The surface that this antibody Fv covered on gacX, a Rho GTPase-activating protein from Dictyostelium discoideum, mixed charged and oily groups. A loop bearing arginine and isoleucine ran into a charged helix, and a methionine-rich stretch lay nearby.

Target sequence: STVEEVNIPLFLHNGFKYIIQHGLGIEGIFRIAGTKDKVKQLQMQLDKGENIDYDASKVDPVDLADLMKIYFRELPDCLLQSDQYDHFISLLTLDRLGQIQKLRELVSSLRPENREMLKQLIWFLGRIAVNSTTNKMSEENLGLVWGPNLLWKGGKAVSTTDMMELMAGAGKIKLIVTLLIEEQEHVF

Starting heavy and light chains: VH: QVQLVQSGAEVKKPGASVKVSCKASGYTFTSYYMHWVRQAPGQGLEWMGYIDPSDSYTYYNEKFKGKATMTSDTSASTAYMELSSLRSDDTAVYYCARGSVYDAWDAYFDYWGQGTTVTVSS VL: DIVMTQSPSTLSASVGDRVTITCKASQSIDDQVAWYQQKPGKAPKLLISDASSLQSGVPSRFSGSGSGTEFTLTISSLQPDDFATYFCQQLDSYPWTFGQGTKLEIK

All structures and shifts in binding described here were predicted by computation, and none was measured. Numbering runs sequentially along each chain, with antibody residues marked heavy or light. Each variant was compared with the parent sequence, the best design up to that point, and its changes were carried forward only where stated.

## Variant 1: light 92

Light Asp92Ser was predicted to destabilize the complex. The aspartate had hydrogen-bonded to the backbone of target Lys36 and Asp37. Serine may have been too short to do the same, but the variant gave no reliable structure in which to check.

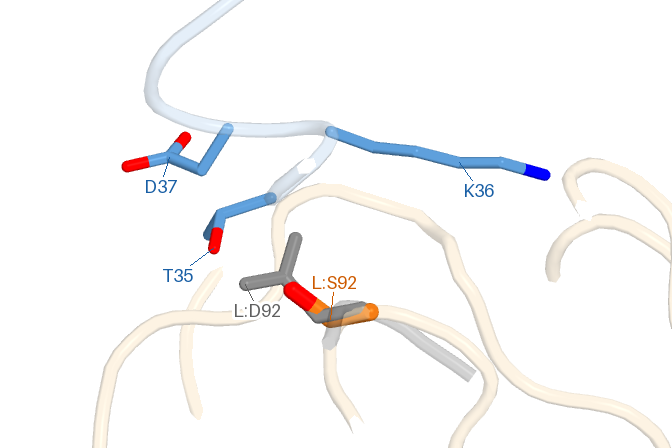
Light Asp92Ser near target Thr35, Lys36 and Asp37, with the old side chain gray, the new one orange and target residues blue. These views use one predicted model apiece and draw its polar contacts as dashes; the discussion ignores those that don't recur across predictions.

## Variant 2: light 32

Light Gln32Tyr brought a predicted gain and entered the parent sequence. Glutamine had both hydrogen-bonded to target Lys36 and rested against it, whereas tyrosine kept only the packing. A broad ring against the lysine's hydrocarbon stem was perhaps worth more than the bond.

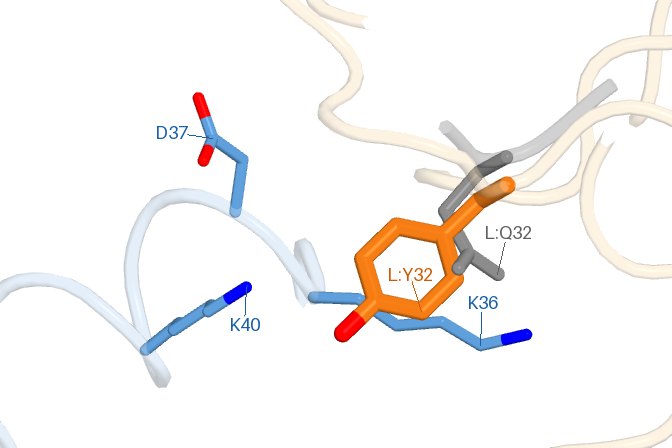
Light Gln32Tyr with target Lys36, Asp37 and Lys40.

## Variant 3: heavy 57 and 104

Heavy Tyr57Gln + Ala104Met produced a large predicted loss. The tyrosine had lain against target Arg31, while the alanine had no lasting contact. Aromatic rings pair well with arginine's flat, charged end, so losing the ring was a plausible cause, though the variant could not be placed reliably and methionine may have contributed.

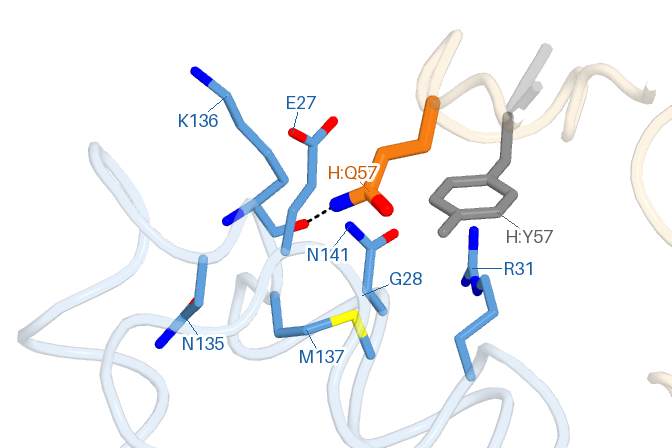
Heavy Tyr57Gln amid target residues including Gly28, Arg31 and Lys136.

## Variant 4: heavy 59

With heavy Tyr59Ser, the modelled interface deteriorated sharply. Tyrosine had covered target Ile32, and no trustworthy arrangement emerged without it. Small, polar serine was presumably a poor partner for that oily side chain.

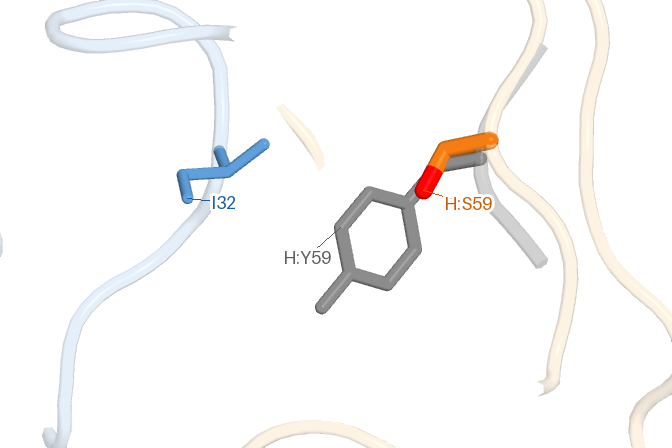
Heavy Tyr59Ser beside target Ile32.

## Variant 5: heavy 59 and 104

The predicted effect of heavy Tyr59Met + Ala104Glu was about neutral. Methionine let go of target Ile32, although heavy Tyr57 now reached it. Glutamate formed salt bridges with target Lys69 and Arg73 that alanine could not make, possibly offsetting a cost at heavy 59.

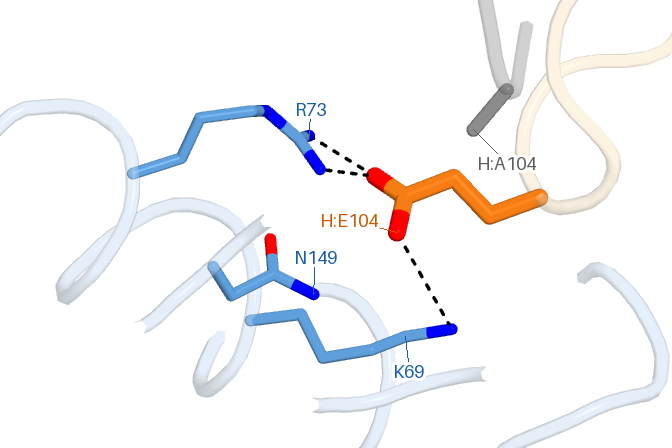
Heavy Ala104Glu with target Lys69, Arg73 and Asn149.

## Variant 6: heavy 55

Heavy Asp55Ser was predicted to destabilize the complex severely. The aspartate had formed a salt bridge with target Arg31, which uncharged serine cannot do. That likely explained the loss, although the new binding geometry was uncertain.

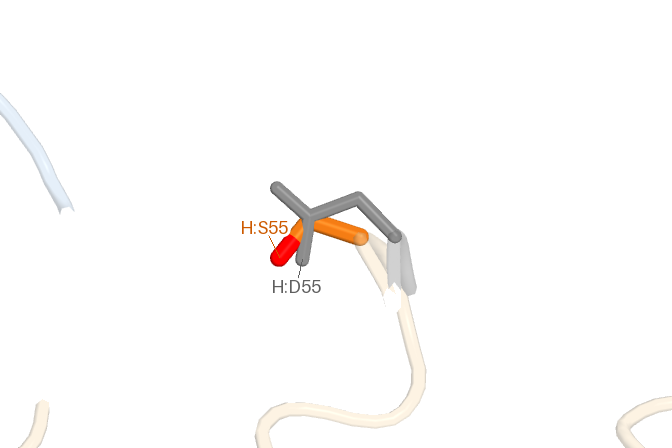
Heavy Asp55Ser, with the old binder overlaid on the new pose and no target residue near enough to draw.

## Variant 7: heavy 104 and light 91

The modelled interface improved with heavy Ala104Asp + light Leu91Tyr, and both changes were kept. The new aspartate only grazed target Lys36, while tyrosine preserved leucine's backbone hydrogen bond to that lysine. Extra negative charge nearby may have helped, but the contacts did not clearly explain the gain.

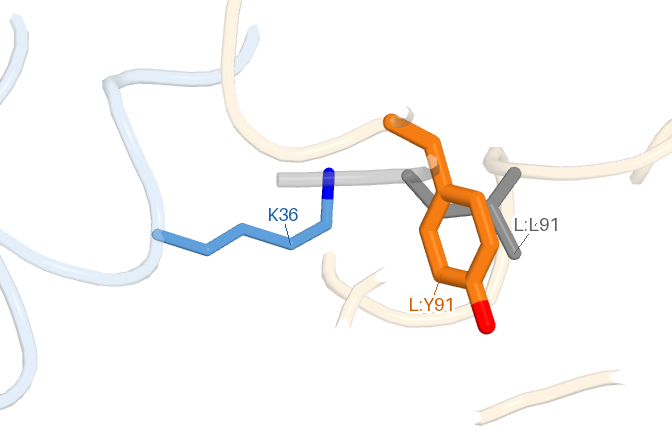
Light Leu91Tyr beside target Lys36.

## Variant 8: heavy 50 and 102, light 91

Heavy Tyr50Phe + heavy Tyr102Asp + light Tyr91Gln had a predicted effect that was probably negative. Heavy 50 lost a faint contact with target Ile32, heavy 102 went from no stable partner to target Leu166, and glutamine added a hydrogen bond to target Lys36. Placing a charge against leucine may have cost more than that bond returned.

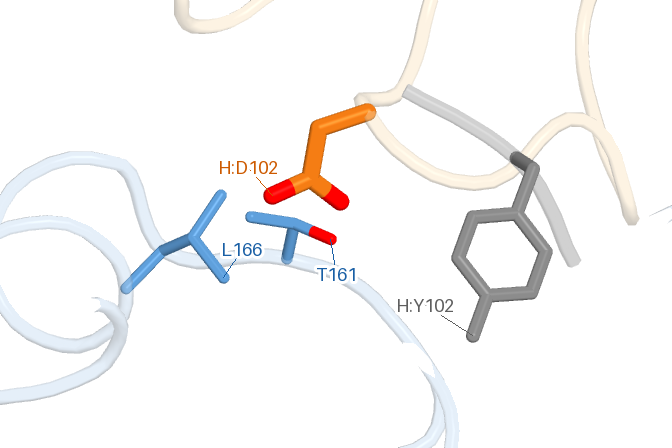
Heavy Tyr102Asp near target Thr161 and Leu166, with the old binder overlaid on the new pose.

## Variant 9: heavy 52, 57 and 106

Heavy Asp52Ile + Tyr57Leu + Asp106Glu gave a predicted loss. Isoleucine and leucine both lay against target Arg31, but the salt bridge from heavy 52 was gone. Heavy 106 exchanged a glancing contact with target Lys36 for a hydrogen bond to the backbone of target Ala33. Oily packing seemed a poor substitute for charge pairing at the arginine.

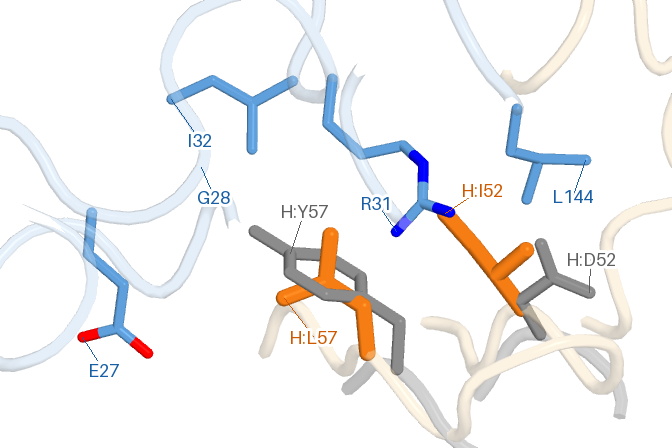
Heavy Asp52Ile and Tyr57Leu around target Gly28, Arg31 and Ile32.

## Variant 10: heavy 33, 50 and 59

Heavy Tyr33Trp + Tyr50Met + Tyr59Val left predicted stability essentially unchanged. Tryptophan leaned more fully on target Arg31 than tyrosine had, while methionine lost touch with target Ile32 and valine only brushed it. These effects may have cancelled. Together with variant 5, this suggested that heavy 59 tolerated nonpolar replacements better than serine.

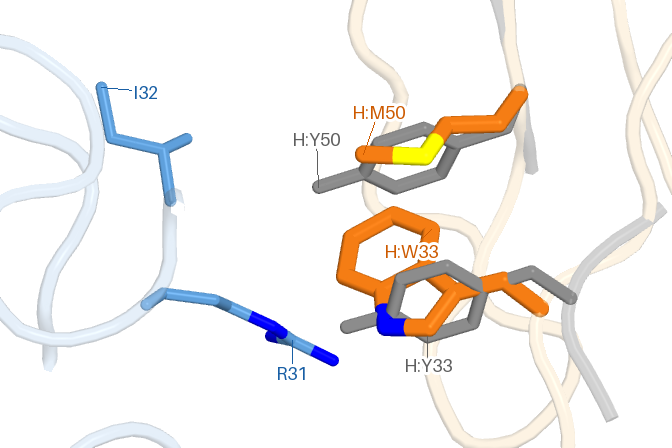
Heavy Tyr33Trp and Tyr50Met with target Arg31 and Ile32.

## Variant 11: heavy 50 and 101, light 92

Heavy Tyr50Trp + heavy Val101Tyr + light Asp92Asn yielded a large predicted gain and became the parent sequence. Tryptophan made only marginal contact with target Arg31 and Ile32. Tyrosine, unlike valine, settled against target Met163, a favorable kind of pairing between ring and sulfur-bearing chain.

Asparagine kept the bonds to the backbone of target Lys36 and Asp37 and added another to Asp37. It plausibly preserved the reach that serine lacked while removing repulsion between two acids. No change was tested alone, so the credit could not be divided.

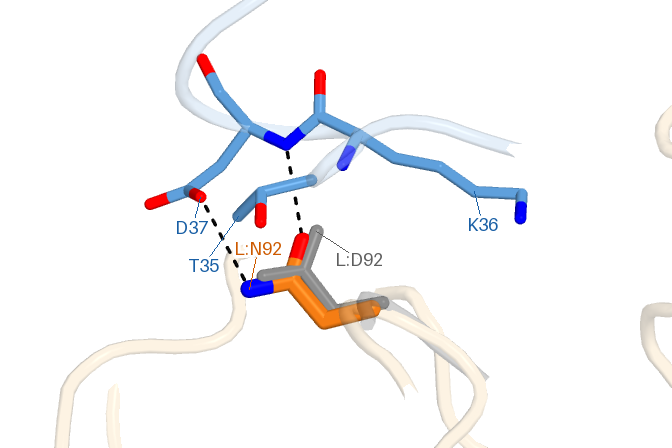
Light Asp92Asn with target Thr35, Lys36 and Asp37.

## Variant 12: heavy 54

With heavy Ser54Trp, the modelled interface probably deteriorated. Serine had just reached target Leu144, whereas tryptophan pressed against target Leu144, Met167, Ala170 and Gly171. However, light Tyr91 and Asn92 each lost a hydrogen bond to target Lys36, suggesting that bulk here disturbed the fit elsewhere.

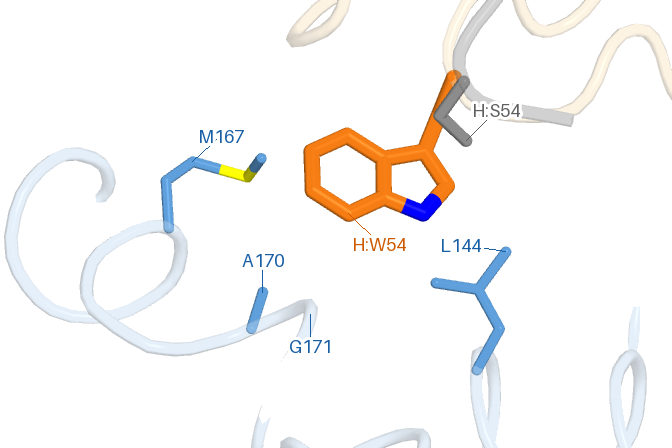
Heavy Ser54Trp among target Leu144, Met167, Ala170 and Gly171.

## Variant 13: heavy 32 and 57, light 28

The predicted effect of heavy Tyr32Trp + heavy Tyr57Leu + light Ser28Lys was negative. The antibody shifted, heavy 32 moved from skimming target Met163 to packing against Met167, and light 28 remained peripheral. Leucine retained target Arg31 but lost tyrosine's bond to the Gly28 backbone and its contacts with target Lys136, Met137 and Asn141, a likely source of the loss.

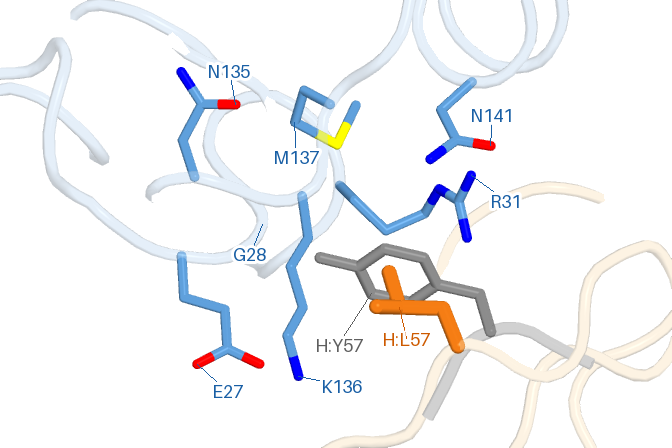
Heavy Tyr57Leu with target Gly28, Arg31, Lys136, Met137 and Asn141.

## Variant 14: heavy 102 and 104, light 32

Heavy Tyr102Arg + heavy Asp104Gln + light Tyr32Glu was predicted to destabilize the complex. In a shifted pose, heavy 102 left target Thr161 for Met167. Heavy 104 traded the parent's salt bridge with target Lys36 for hydrogen bonds to target Asp66 and Lys69. Light 32 still touched target Lys36 but no longer Asp37, and light 91 and 92 lost backbone bonds to the lysine. A looser hold there may have been responsible.

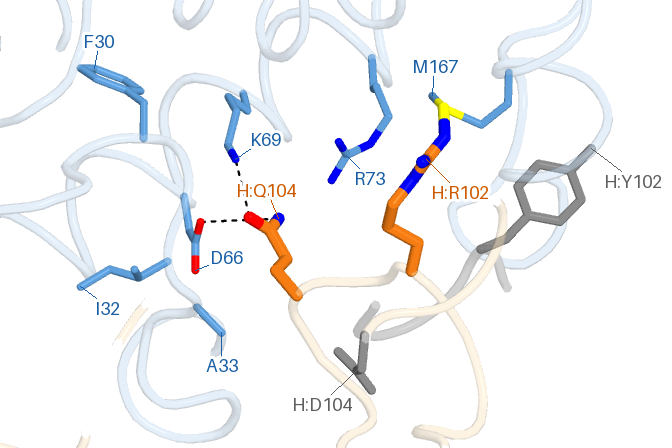
Heavy Tyr102Arg and Asp104Gln with target Ala33, Asp66, Lys69 and Met167.

## What the predictions favored

Variant 11 ranked best overall, far above the start, with a confidently modelled interface. It carried heavy Tyr50Trp + Val101Tyr + Ala104Asp and light Gln32Tyr + Leu91Tyr + Asp92Asn.

Final sequence: VH: QVQLVQSGAEVKKPGASVKVSCKASGYTFTSYYMHWVRQAPGQGLEWMGWIDPSDSYTYYNEKFKGKATMTSDTSASTAYMELSSLRSDDTAVYYCARGSYYDDWDAYFDYWGQGTTVTVSS VL: DIVMTQSPSTLSASVGDRVTITCKASQSIDDYVAWYQQKPGKAPKLLISDASSLQSGVPSRFSGSGSGTEFTLTISSLQPDDFATYFCQQYNSYPWTFGQGTKLEIK

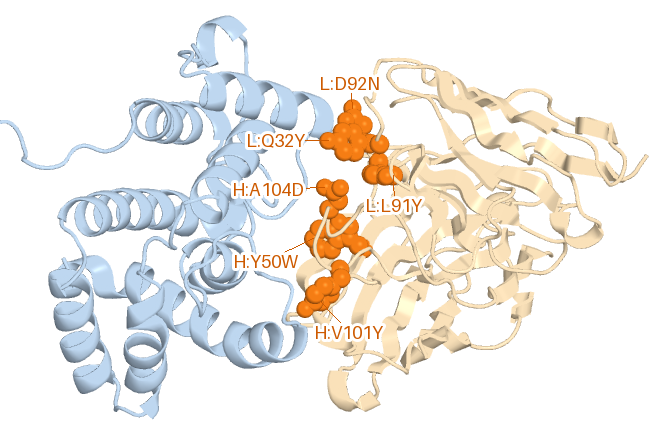
The whole final complex, with the target pale blue, the binder pale orange and side chains that differ from the start as orange spheres.

The predictions favored a binder built around two positive target residues. Target Arg31 suited acids at heavy 52 and 55 and tyrosine at heavy 57, with a hydrophobic side chain at heavy 59 beside target Ile32. Target Lys36 suited an aromatic ring at light 32 and, judging from combined changes, another at light 91, an acid at heavy 104 and a neutral amide at light 92. The best design also set a ring at heavy 101 against target Met163.

The predictions disfavored serine at heavy 55, heavy 59 or light 92, combinations that removed heavy Tyr57, and probably great bulk at heavy 54. New contacts elsewhere generally did not pay when the bonds around target Arg31 or Lys36 were lost.